The target is a DUF1566 domain-containing protein from Marinomonas, or possibly one domain of it, and the binder is a 73-residue minibinder.

Target sequence: MWTRVVNVIFLGCLGYWSSAYAEQQVNCKPDNLVASTPTTRFILNADATVTDLKTRLMWKQCPEGLSGDSCSEGSVDTAFWDVFLRSIEILNSGEGFAGFNDWRMPNVKELRSIIEAQCYRPAVNLAVFPNTPIVSFFTSTPVKDVFRDNIWTVEFIHGRVEAKRLNFSASLRLVRNVDAE

Starting binder: MERDEAIRILVDQAGGDAPEDFKERASEVYRAIVEGDGDPDDLDFQIEDVLIFAARFGPKGDVARELLERLRE

The target's site combines helical residues V108 and R112, strand residues W152, R160 and V161, and loops that include K29, N32, L33, E116 to Y120, K144 and H158. The binder meets it mainly through helix 3. All structures and binding effects below, however plausible, are computed and not measured. Each step makes substitutions in the best design so far and is judged against it.

## Step 1: D42E and R65A

This pair is predicted to be advantageous and is kept. In helix 3, E42 retains the aspartate's hydrogen bond and packing with target W152. It also lies against target K144 and hydrogen-bonds to its backbone, probably thanks to its extra length. In helix 4, A65 still touches target N32 but gives up the arginine's hydrogen bond. Neither substitution can be credited alone.

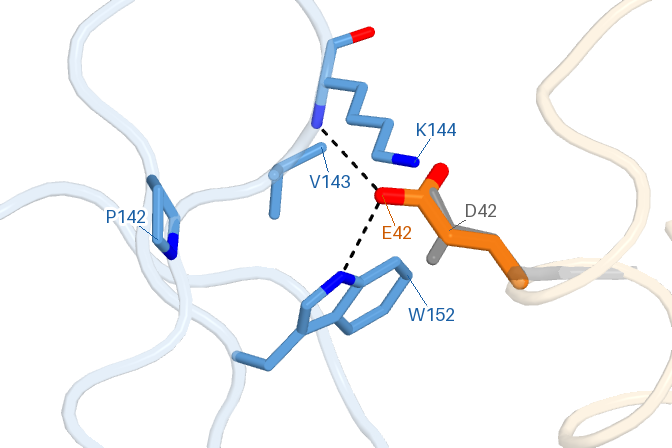
D42E is shown with target P142, V143, K144 and W152, the old side chain in gray, the new in orange and the target residues in blue. Dashes in these pictures mark polar contacts in a single prediction; the text counts only contacts that most of the models share.

## Step 2: E42Q and A55Y

The variant is predicted to bind much worse and is dropped. No reliable bound arrangement emerges, so its contacts cannot be read. Glutamine removes the charge beside target K144, while tyrosine adds bulk where A55 of helix 3 sat against target N32 and L33. Either could be responsible.

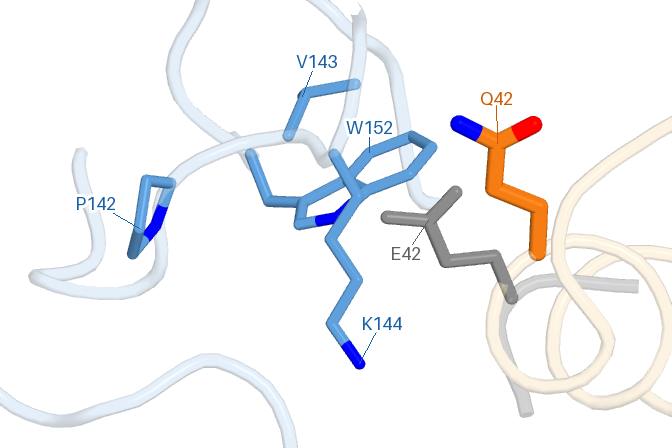
E42Q is shown with target P142, V143, K144 and W152.

## Step 3: F45M and F53E

These helix 3 substitutions are predicted to be strongly advantageous and are carried forward. F45 rested on target V108, K109 and R112; the flexible M45 leaves K109 and reaches the hydrophobic W152 and V161. E53 preserves the phenylalanine's contact with target H158 and adds a salt bridge to R160. Both changes plausibly contribute.

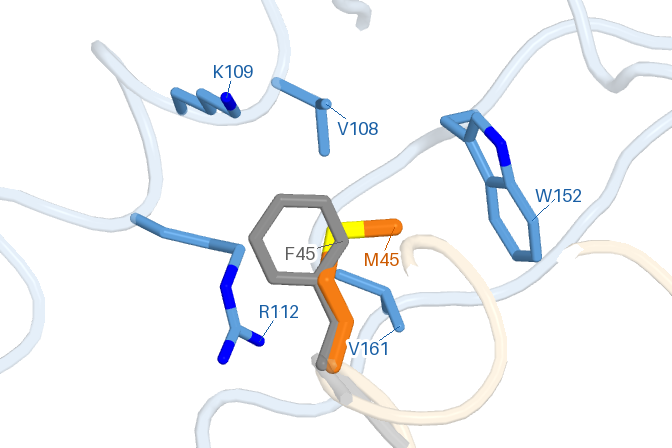
F45M is shown with target V108, K109, R112, W152 and V161.

## Step 4: M45F, D49E and A65S

Predicted binding is much worse, and the set is rejected. F45 touches the same residues as methionine did, but E49 in helix 3 loses the aspartate's salt bridge to target R112, and S65 only grazes target N32. Binder D39 also parts from target K144, and binder E42 loses its hydrogen bond there. Bulkier central side chains may shift the helix.

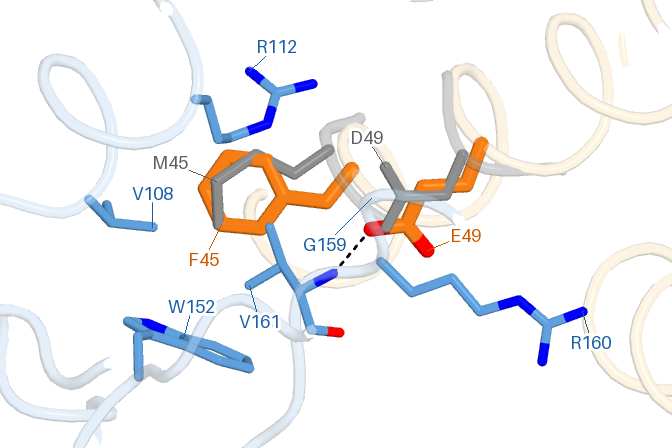
M45F and D49E are shown with target V108, R112, W152, G159, R160 and V161.

## Step 5: G38M and G61P

The pair is predicted to be tolerated, with essentially no change, and is not adopted. Loop position 38 has no lasting target contact with either side chain, and position 61 in helix 4 only brushes target N32 before and after.

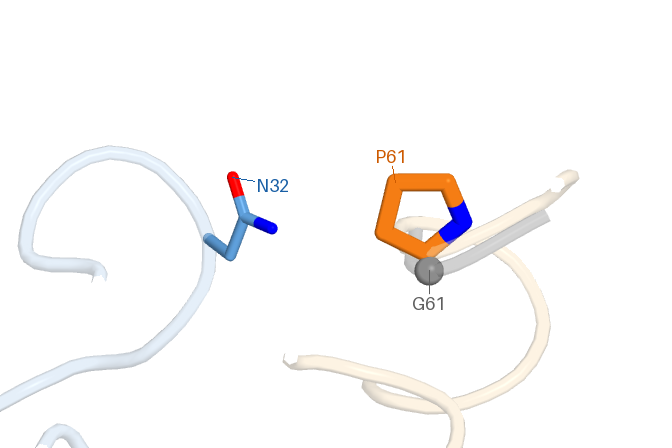
G61P is shown with target N32.

## Step 6: E42D and G61Q

This combination is predicted to be damaging and is discarded. Q61 gains a hydrogen bond to target N32, but D42 loses contact with target K144 and keeps only its packing on W152. As in step 1, the longer acid appears better suited to spanning these residues.

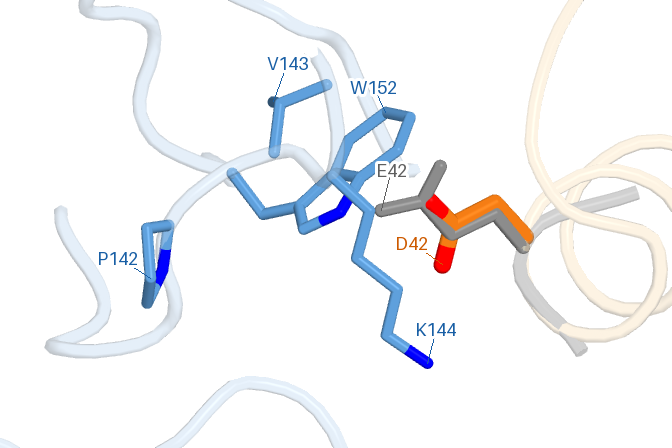
E42D is shown with target P142, V143, K144 and W152.

## Step 7: P19D, D21Q and I52F

The design is predicted to bind far worse and is set aside. Replacing loop residue P19 removes packing on target H158, and neutralizing D21 in helix 2 removes a salt bridge to target R160. In helix 3, F52 touches target A117 as isoleucine did, though its ring may fit less well. The individual costs are unresolved.

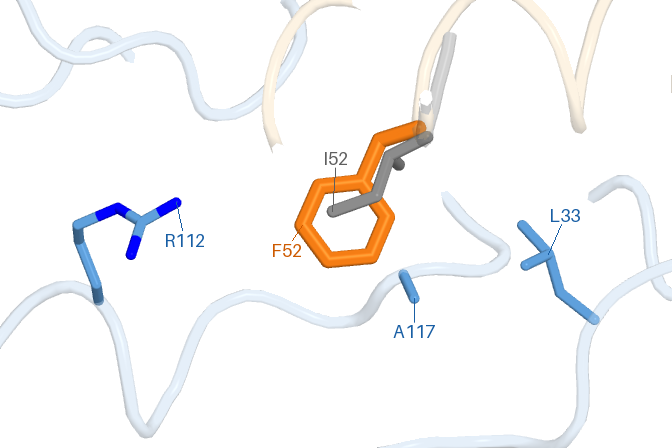
I52F is shown with target L33, R112 and A117.

## Step 8: L10I, G61P and L71I

Together these are predicted to be advantageous, and all are kept. Positions 10 (helix 1) and 71 (helix 4) stay off the interface, and P61 hardly meets target N32. Binder R56 gains hydrogen bonds with target N32 and the E116 backbone. Since G61P brought no gain in step 5, the isoleucines may help indirectly, through the binder's own packing.

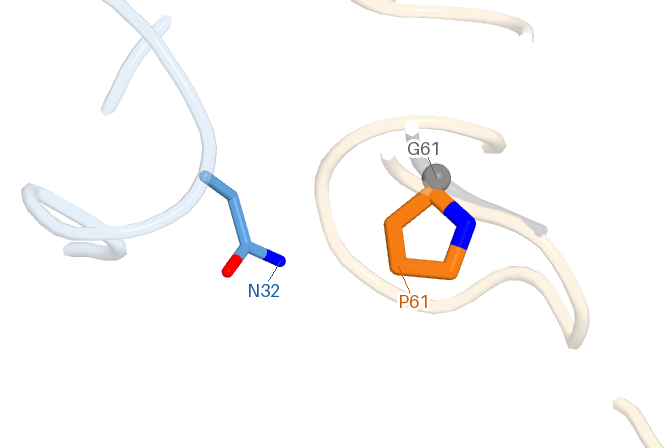
G61P is shown with target N32.

## Step 9: R25E and M45I

The substitutions are predicted to be severely damaging and are not kept. E25 in helix 2 removes a positive charge near target R160, yet forms no salt bridge and loses the arginine's hydrogen bond to the target V161 backbone. The shorter, branched I45 no longer reaches target V108 or W152. Lost reach may outweigh any relief of repulsion.

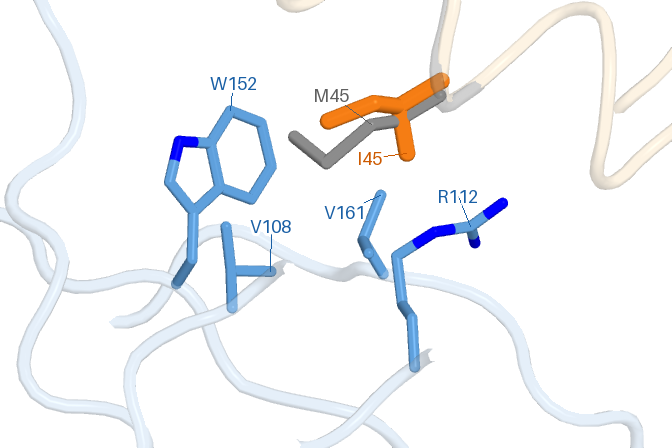
M45I is shown with target V108, R112, W152 and V161.

## Step 10: L68I and R72V

This helix 4 variant is predicted to bind much worse and is rejected. It loses only marginal direct contacts, L68 with target L33 and R72 with target S36 and A117, although binder R56 and F57 also leave target K29. Beta-branched residues suit helices poorly, so the damage may be structural.

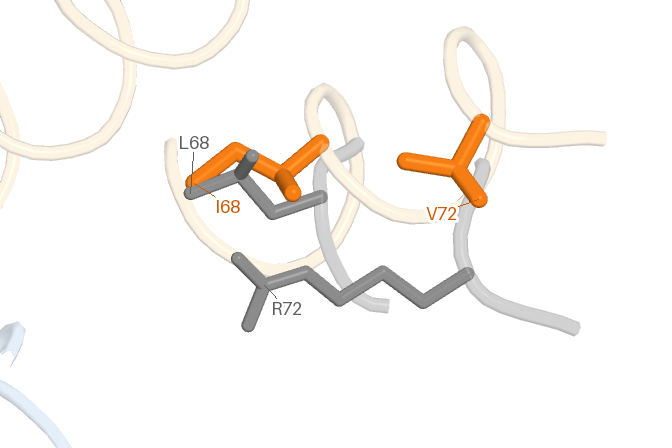
R72V and L68I are shown with the old binder laid onto the new pose and no target residue close enough to draw.

## Step 11: E42D and M45L

Binding is predicted to be worse, so the pair is dropped. D42 keeps the hydrogen bonds to target W152 and the K144 backbone but no longer packs on K144. L45 holds target V108, W152 and V161 while losing R112. Both shorter side chains seem to cover less of the site.

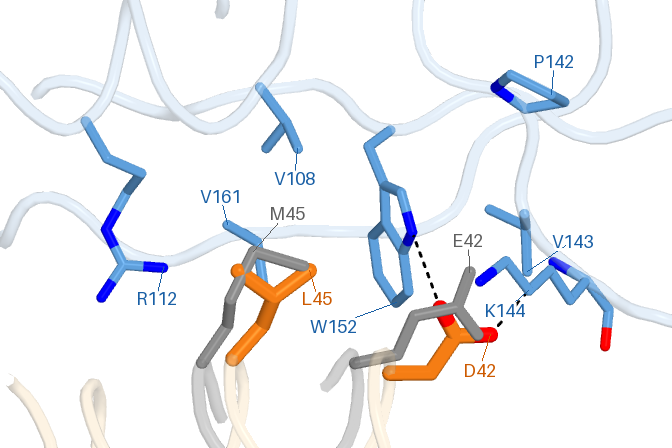
E42D and M45L are shown with target V108, R112, P142, V143, K144, W152 and V161.

## Step 12: E48W and D49L

These helix 3 substitutions are predicted to be highly damaging and are discarded. Both acids formed salt bridges with target R112, and D49 also hydrogen-bonded to the target V161 backbone. W48 scarcely touches the target, and L49 offers only packing on R160 and V161. Hydrophobic side chains probably leave these polar groups without partners.

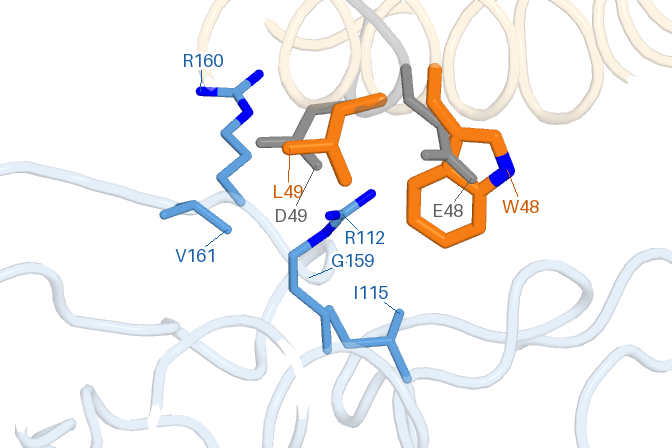
D49L and E48W are shown with target R112, I115, G159, R160 and V161.

## Step 13: F22M and E69R

The variant is predicted to bind better and becomes the best design so far. M22 in helix 2 lightly touches target H158 as well as R160, which phenylalanine also grazed. R69 in helix 4 loses a faint contact with target V34. Binder D49 even gives up its salt bridge to target R112, so the contacts do not explain the gain.

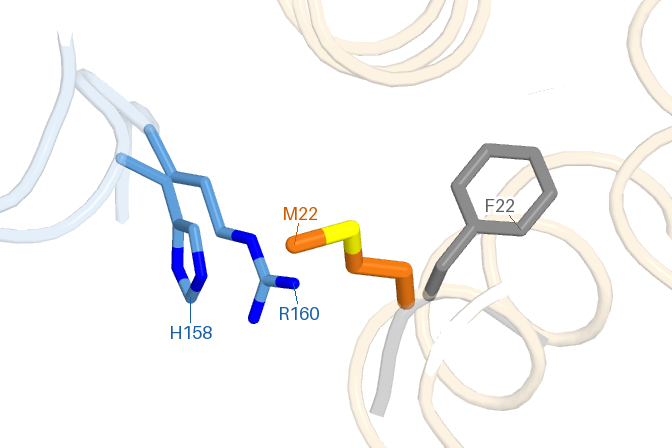
F22M is shown with target H158 and R160.

## Step 14: I7R and A65R

The pair is predicted to be damaging and is not adopted. R65 hydrogen-bonds to the target N32 backbone and packs on N32 and L33, which alanine only skimmed. Position 7 in helix 1 remains away from the target, where a charge replacing isoleucine could disturb the fold. Binder D21 also loses a hydrogen bond with target R160.

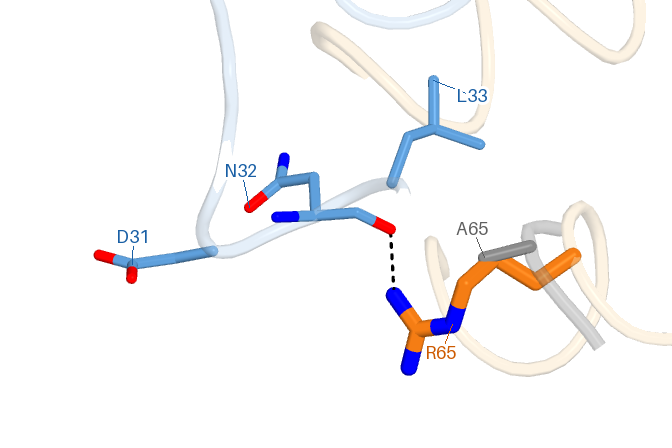
A65R is shown with target D31, N32 and L33.

## Step 15: D39E and A65K

This design is predicted to bind worse and is dropped. Loop residue E39 still lies against target K144 but loses the aspartate's salt bridge, although binder D41 forms one instead. K65 packs on target L33, while binder R56 loses its hydrogen bond to the target E116 backbone. Either longer side chain may unsettle its surroundings.

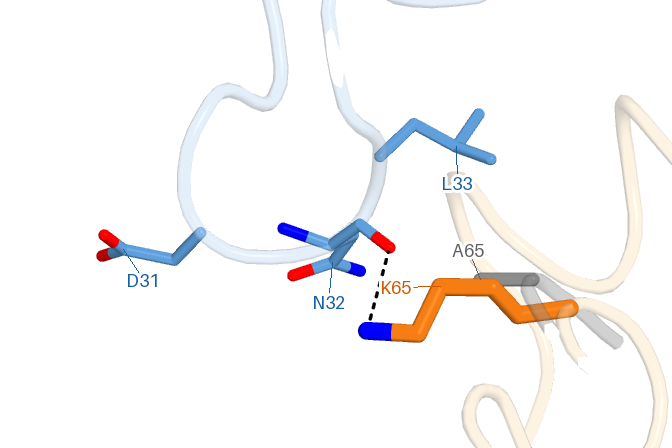
A65K is shown with target D31, N32 and L33.

## Step 16: I7R, A65R and E73A

These substitutions are predicted to be damaging and are rejected. R65 again hydrogen-bonds to target N32, but binder D21 and R56 lose hydrogen bonds with target R160 and E116, respectively. Positions 7 and 73 stay clear of the target, and changing the terminal glutamate does not rescue the pair from step 14.

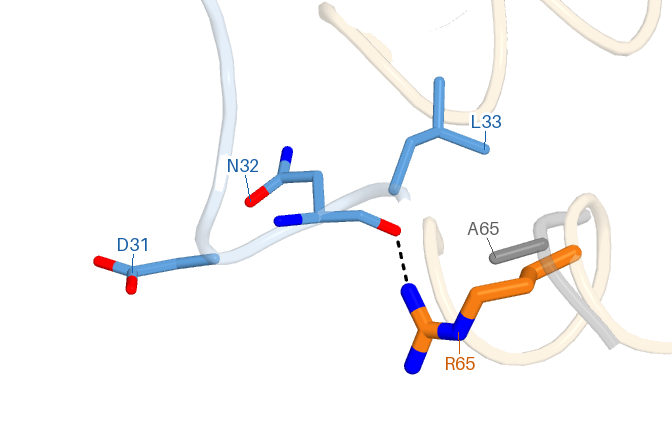
A65R is shown with target D31, N32 and L33.

## What the predictions favor

The best design overall comes from step 13 and carries L10I, F22M, D42E, F45M, F53E, G61P, R65A, E69R and L71I. It is predicted to bind far better than the starting design, with a confidently modelled interface.

Final binder: MERDEAIRIIVDQAGGDAPEDMKERASEVYRAIVEGDGDPDELDMQIEDVLIEAARFGPKPDVAAELLRRIRE

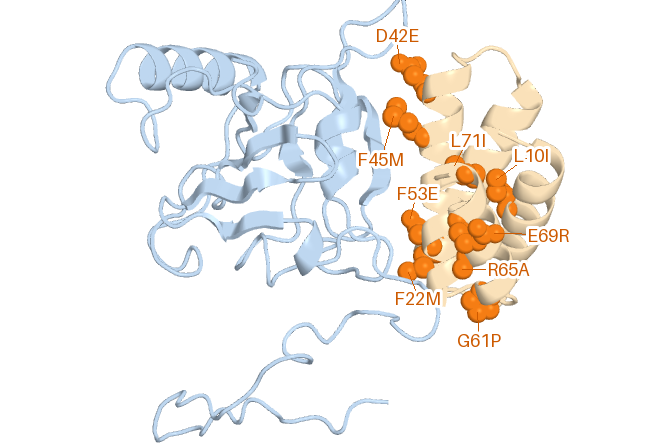
The final complex is shown with the target in pale blue, the binder in pale orange and side chains that differ from the start as orange spheres.

The predictions favor a flexible hydrophobic side chain at binder position 45, where methionine spans target V108, R112, W152 and V161, surrounded by acids. Binder D39 and E42 engage target K144, with E42 also bonding to W152; binder E48 pairs with target R112, and binder D21 and E53 with target R160. Binder D49 and R25 hydrogen-bond to the target V161 backbone. Farther along, binder R56 bonds to the backbone of target E116, A117, C119 and H158, while binder I52, A55 and F57 pack on target A117, L33 and Y120, respectively.

Because substitutions were tested in groups, the cautions are inferences. The predictions disfavor shortening E42, replacing M45 with branched or aromatic residues, removing the interface acids, and enlarging positions 52, 55 or 65. They also argue against beta-branched residues at 68 and 72 and a charge at 7, despite little or no target contact there.